Substitutions in a minibinder against ribosomal protein eL22

A loop tryptophan, with its broad aromatic face, is the most distinctive residue of this site on the large ribosomal subunit protein eL22 from Bilateria. Around it lie hydrophobic side chains, several acidic residues and stretches of accessible backbone. The binder is a helical minibinder of 63 residues. All structures here are computed, and every effect on binding is a judgment of a modelled interface, not a measurement.

Target sequence: PVPQKKPAAKGGKKKKQVLKFTLDCTHPVEDGIMDAANFEQFLQERIKVNGKAGNLGGGVVTIERSKSKITVTSEVPFSKRYLKYLTKKYLKKNNLRDWLRVVANSKESYELRYFQINQDEEEEEEED

Starting binder: GMSEEEKERELRYIKRRIFQRQLELMRRLRKEVSEEEFQRLKKSFLERLREAVKEAEEVIRSQ

In silico complex, binder last:
């Protein structure tokens, strides 16, 4: 028999890649210094798609929150570093940068962790 | 006195000590009060933290 392992991609014309990134805010939210819903709202308002903020590109980017974890899903190119940038802006706006750092704990996730008392401010190296 | 760089380092250290102490207090209170009351304490936590930080900034910068 002829091999029939032709996985015809049913993705249609252009492969639609869905990017999914998570932000784990468990520690600061459970400790009472951060409001996960407020952070989710900040992301909804600030994420730009095609230079426009506030509408998540008409739905090509979606944001979901499960307890203290926020998941950003994108049907268009969207960088993990952009999420780190926005998260740092949020922490600065809320006067939390002195205590919280954004740590990449996988290729697709960040976690908010506390600085140790004497830890330098220099940003840690981060993988894409 | 301290140089400006030393003042910044000392301020950073003090802010983190203030935070650590307040965080330990909040973690204890979480076990002692209802969830509803804890949510109220969270609101005052940030205000108290901000005030303590402002006082430390004034002290350090006056040196």
């Amino acid at each position: 028999p002829v091999p029939q392992k032709k996985p015809a991609a049913k993705g249609g014309k252009k492969k639609k890649q869905v990017l999914k990134f998570t932000l784990d805010c468990t520690h600061p939210v459970e400790d009472g210094i951060m409001d996960a819903a407020n952070f989710e709202q900040f992301l909804q308002e600030r994420i730009k798609v095609n230079g426009k903020a506030g509408n998540l590109g008409g739905g090509v980017v979606t944001i979901e929150r499960s307890k203290s974890k926020i998941t950003v899903t994108s049907e268009v190119p969207f960088s993990k570093r952009y999420l780190k940038y926005l998260t740092k802006k949020y922490l600065k706006k809320n006067n939390l940068r002195d205590w919280l750092r954004v740590v990449a704990n996988s290729k697709e996730s960040y976690e908010l962790r506390y600085f140790q008392i004497n830890q330098d401010e220099e940003e840690e190296e981060e993988e894409d | 006195g301290m140089s400006e760089e030393e003042k910044e380092r000392e301020l950073r250290y003090i802010k983190r000590r203030i935070f650590q102490r307040q965080l330990e207090l909040m973690r204890r209170l979480r076990k002692e009060v209802s969830e509803e009351e804890f949510q109220r304490l969270k609101k005052s936590f940030l205000e108290r933290l901000r005030e303590a930080v402002k006082e430390a900034e004034e002290v350090i910068r006056s040196q």

The binder's first helix spans the site. Its F19 rests against the target's I33, W99 and Y114, while its K15 and R27 form salt bridges with the target's D98 and D31. From the second helix, F45 and L46 meet the target's I33, and L49 and V53 meet its W99. Every substitution is in the binder, and each design is compared with the parent sequence, meaning the best one so far.

The interface after R16F + R27L is plausibly much less stable, and the parent sequence stays. Binder R16 had hydrogen-bonded to the backbone of target D98 and Q119 and lain against F115 and I117, while binder R27 paired with target D31. Neither hydrophobic replacement can supply those polar interactions. The variant has no reliable placement on the target, and the loss cannot be assigned to either substitution.

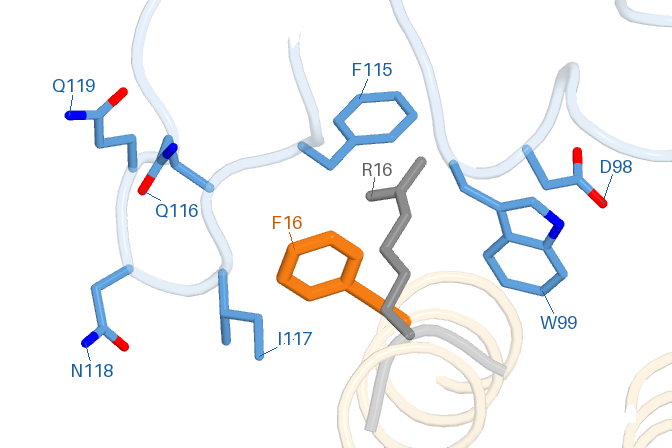
R16F beside target D98, W99 and F115 through Q119, with the old side chain gray, the new one orange and the target's residues blue. The close-ups each come from a single predicted structure, whose polar contacts are dashed; the text goes by what most predictions agree on, which may be fewer bonds.

With M26A + R50K, the predicted association seems to deteriorate, and the pair is dropped. Binder M26 only grazed target D31, and binder R50, on the second helix, had no consistent partner. The variant's binding position is uncertain, and such sparse contacts do not explain why.

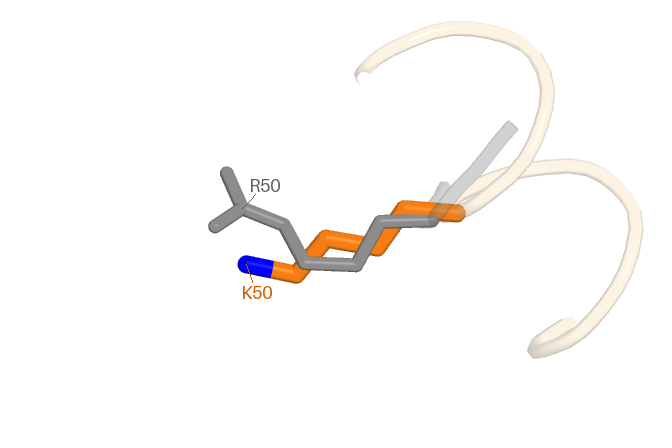
R50K, with no target residue near enough to be drawn.

Q20Y + R30K presumably makes the binder superior to the parent sequence in predicted binding, and both are carried forward. On the first helix, Q20 hardly reached target I117, whereas Y20 lies against F115 and I117 and hydrogen-bonds to the F115 backbone. Tyrosine suits such a spot, offering a ring for the hydrophobic surface and a hydroxyl for polar groups. Binder K30 does not hold, in this model, the hydrogen bond that R30 made to the backbone of target E30. The tyrosine is the likelier source of the gain, though it is not tested alone.

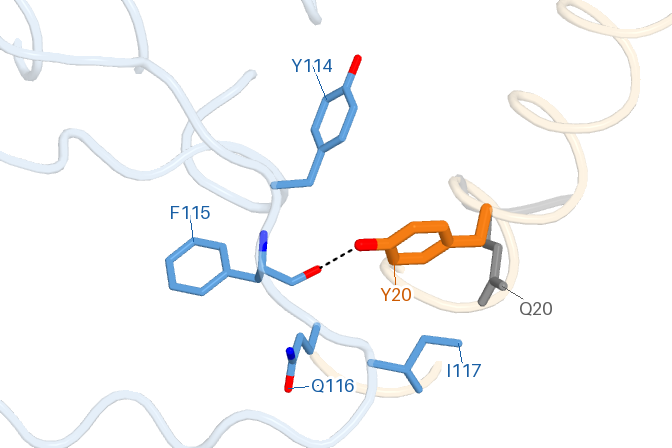
Q20Y with target Y114, F115, Q116 and I117.

The R16L substitution is about neutral for predicted affinity and is not adopted. In the parent sequence, binder R16 lies against target F115 and I117 and hydrogen-bonds to the backbone of Q116 and Q119. Leucine keeps only the I117 contact. The arginine's hydrogen bonds therefore seem dispensable here, perhaps because they do little more than replace bonds to water.

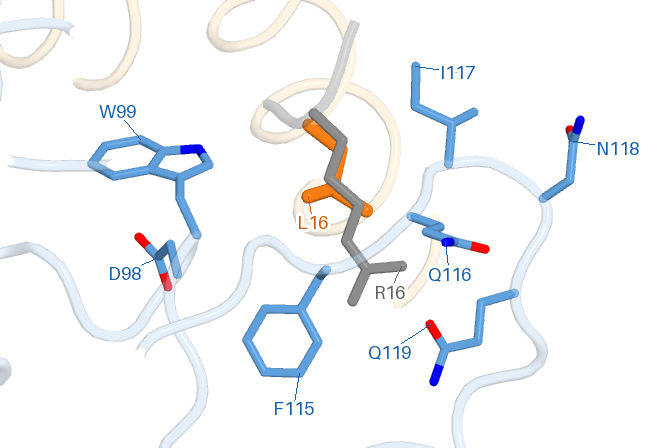
R16L with target D98, W99 and F115 through Q119.

Following F19I + R27N, the modelled complex is far less stable, so the parent sequence stands. Binder F19 had bridged target I33, W99 and Y114, and binder R27 had paired with D31. Isoleucine lacks the ring's reach and flat face, and asparagine is short and uncharged. Either could be costly, but the variant settles into no dependable pose that might distinguish them.

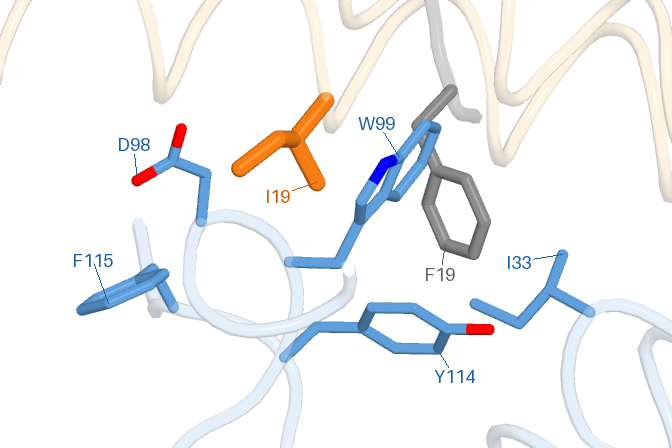
F19I with target I33, D98, W99, Y114 and F115.

In predicted binding, K42R is an improvement over the parent sequence and is kept. The lysine, on the second helix, simply leaned on target G32, while the arginine hydrogen-bonds to its backbone. Glycine leaves the main chain accessible, and a guanidinium group is well shaped to donate to it. Nearby, binder L23 gains contact with target I33 and binder M26 with G32 and I33, while binder F45 loses I33. A better seating on this loop may thus contribute.

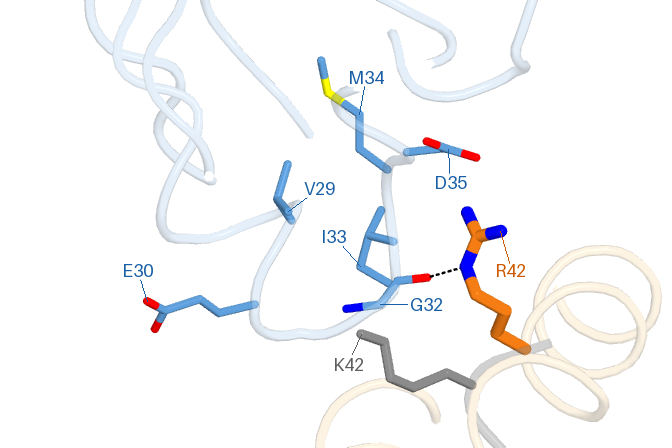
K42R with target V29 and E30 and the loop from G32 to D35.

After R16K + R27F, the computed interface is plausibly much less stable, and neither substitution is retained. Binder R16 had been hydrogen-bonding to the backbone of target Q116, I117 and Q119, and binder R27 had both rested on and paired with D31. No trustworthy pose emerges. Lysine preserves the charge at 16, where even leucine was tolerated, so suspicion falls on putting a hydrophobic ring beside the aspartate. All three designs that replace R27 fare very badly, though each carries a second change.

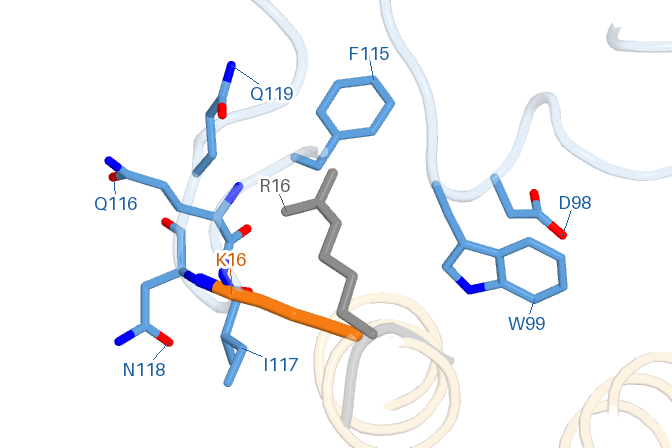
R16K, with the variant laid onto the earlier design's pose, beside target D98, W99 and F115 through Q119.

With R16G + R42L, the modelled association seems to deteriorate sharply, and the parent sequence is unchanged. Glycine removes the side chain that covered target F115 and I117, and it tends to loosen a helix. Leucine cannot make binder R42's hydrogen bond to the target G32 backbone. The variant cannot be placed with confidence, and weakening two separate parts of the interface is a possible cause.

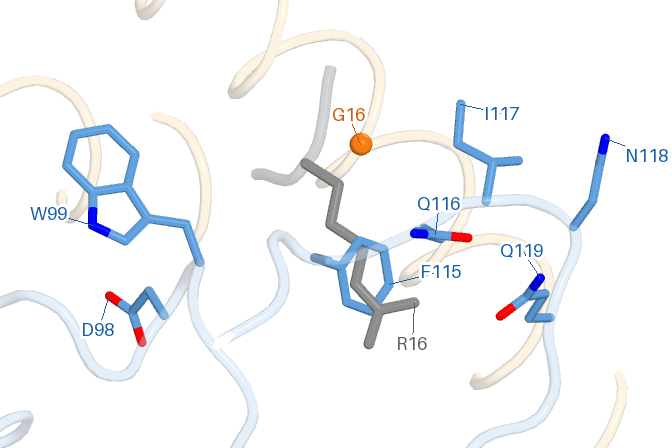
R16G with target D98, W99 and F115 through Q119.

F19P presumably leaves the binder far inferior to the parent sequence in predicted binding, and it is discarded. The ring that joined target I33, W99 and Y114 is gone, and no credible pose remains. Proline also lacks the amide hydrogen that a helix needs, so the loss may reflect a distorted first helix as well as missing hydrophobic contact.

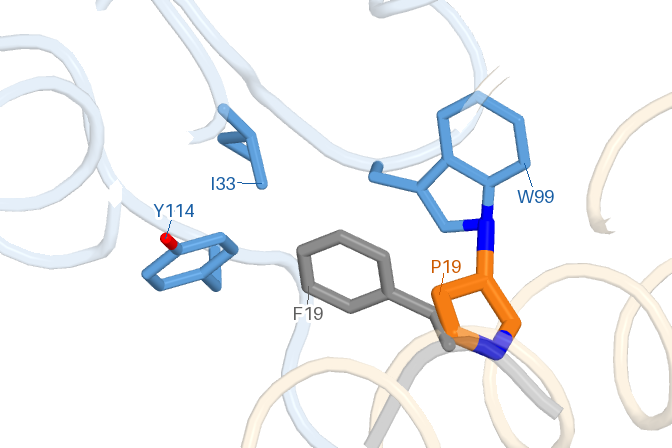
F19P with target I33, W99 and Y114.

The R50F substitution enhances predicted affinity and joins the parent sequence. Binder R50 merely brushed target N95, whereas F50 sits against both N95 and W99. The gain probably comes from covering more of the tryptophan with a rigid hydrophobic ring, in place of a flexible charged chain that did little there.

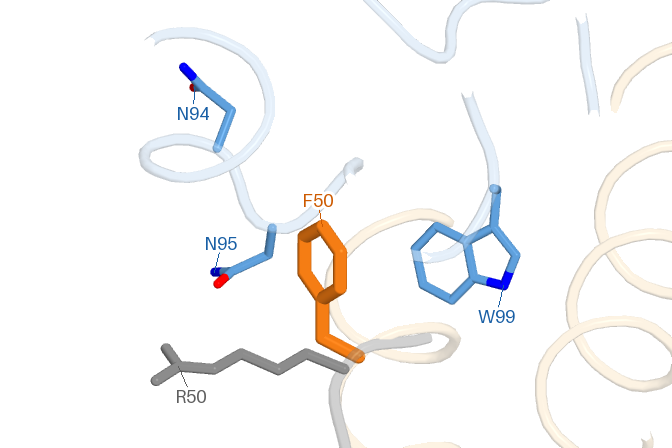
R50F with target N94, N95 and W99.

Following M26L, the modelled complex is about equally stable, and methionine stays. Binder M26 rested on target G32 and I33, while the shorter, branched leucine only skims D31 and I33. Close packing from this first-helix position appears to add little.

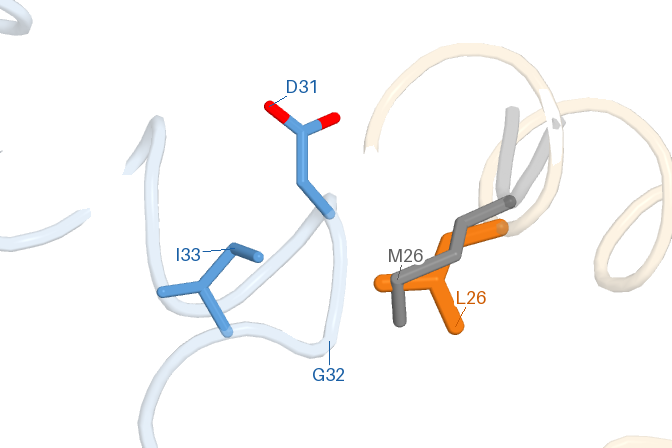
M26L with target D31, G32 and I33.

In predicted binding, R16H + F50H is a step backward from the parent sequence and is set aside. Binder H16 gives up target F115 and the backbone bonds to Q116 and Q119, but keeps I117, reaches W99 and hydrogen-bonds to the D98 backbone. Binder H50 keeps target N95 and loses W99. A smaller, more polar ring at 50 plausibly undoes the benefit of phenylalanine, although the change at 16 may share the blame.

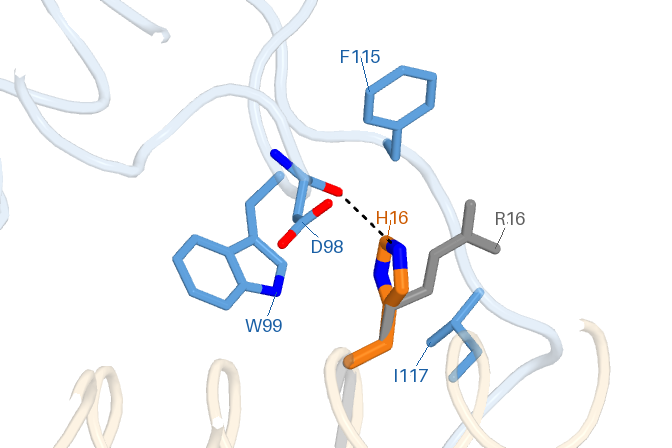
R16H, with the old binder laid onto the new pose, beside target D98, W99, F115 and I117.

The modelled interface after K30Y is plausibly much less stable, so lysine is retained. In the current parent sequence, binder K30 does hydrogen-bond to the backbone of target E30, while tyrosine finds no lasting partner. Binder L23 also loses target I33, and binder M26 loses G32 and I33, although binder K15 picks up W99 and F45 regains I33. Arginine and lysine can both make the backbone bond, which suggests that a flexible, positive donor suits this acidic edge and helps seat the helix.

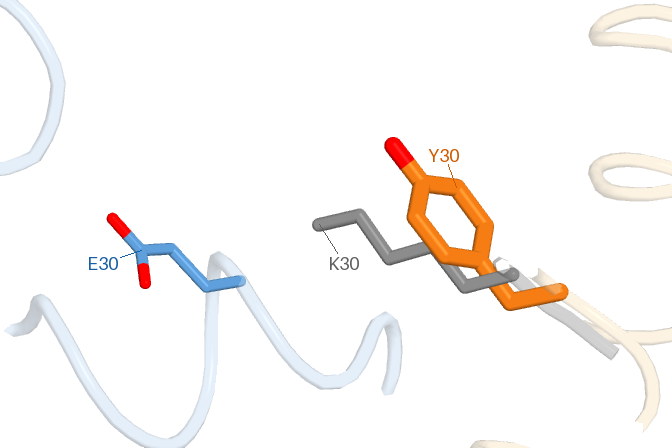
K30Y in the binder beside target E30.

With L46F, the computed association seems to deteriorate, and leucine remains. Both side chains lie against target I33 from the second helix, so the contacts do not account for the loss. The larger ring may simply fit the space less well.

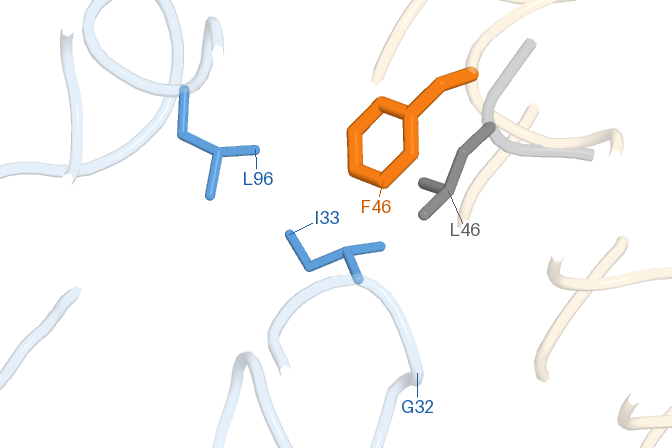
L46F with target G32, I33 and L96.

M26L + V53A presumably makes the binder superior to the parent sequence in predicted binding, and the pair is adopted. Binder L26 again only skims target D31 and I33, while A53 keeps the valine's contact with W99. Elsewhere, binder K15 gains target W99, binder F50 reaches L96, and binder R42 forms a salt bridge with D35. Because M26L alone was neutral on this same parent, the gain points to V53A or to the combination. Alanine favors a helix, and its small size may let the second helix settle closer.

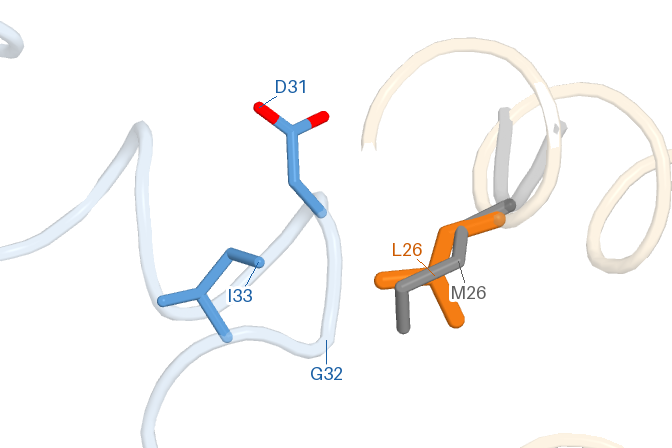
M26L with target D31, G32 and I33.

The E24A substitution is roughly neutral for predicted affinity and is not taken up. Neither glutamate nor alanine at this first-helix position engages the target consistently. Binder R16 adds a hydrogen bond to the backbone of target I117, without evident benefit.

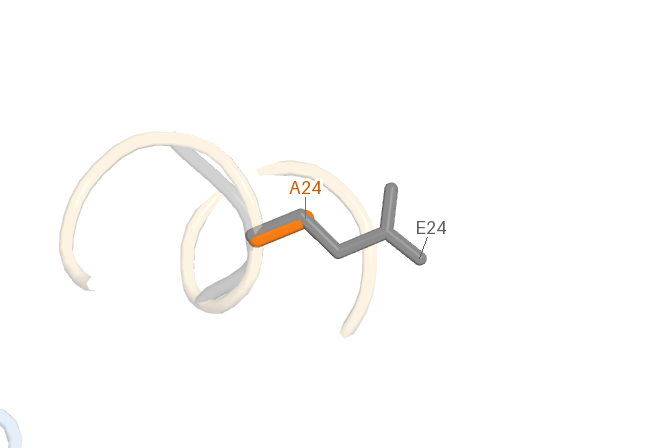
E24A, with no target residue within drawing distance.

Following R17V, the modelled complex is about as stable as before, and the parent sequence is kept. Arginine and valine alike make only glancing contact with target I117, so this position seems peripheral.

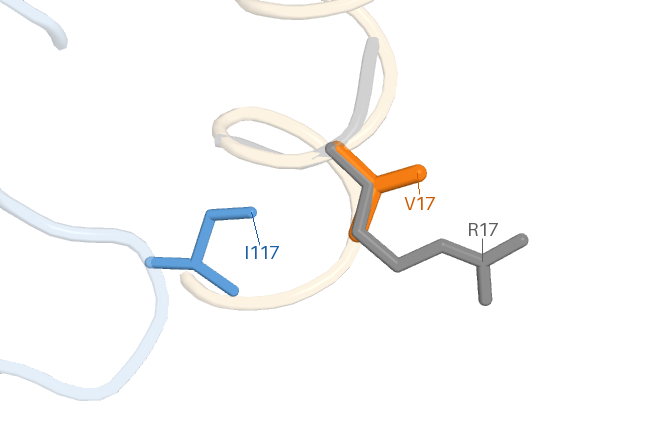
R17V with target I117.

The best design overall carries Q20Y + M26L + R30K + K42R + R50F + V53A. It is predicted to bind far better than the starting binder, with a confidently modelled interface.

Final binder: GMSEEEKERELRYIKRRIFYRQLELLRRLKKEVSEEEFQRLRKSFLERLFEAAKEAEEVIRSQ

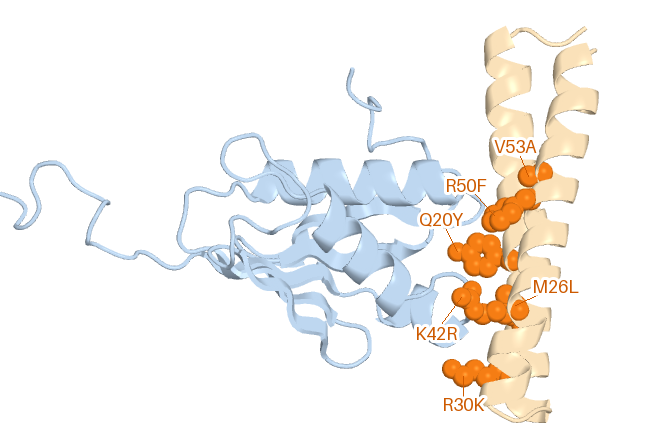
The whole final complex, with the target pale blue, the binder pale orange and the side chains that differ from the start as orange spheres.

The predictions favor a hydrophobic center built around the target's W99, I33 and Y114. On the binder, that means phenylalanine at 19 spanning all three, leucines at 23 and 46 against I33, and L49, F50 and probably a small residue at 53 around W99. Tyrosine at binder position 20 appears to extend this surface to the target's F115 to I117 loop.

At the rim, the predictions favor long, positively charged binder side chains: K15 at target D98, R27 at D31, lysine or arginine at 30 for the E30 backbone, and R42 at the G32 backbone and D35. The case for R27 rests on paired substitutions, and K15 is never varied. Binder positions 17, 24 and 26 tolerate the single changes tried, as position 16 does leucine. The models argue against proline at 19, aromatic rings at 30 or 46, and probably any loss of charge at 27. Binder E57 remains close to the like-charged target D98, a possible repulsion that none of these designs tests.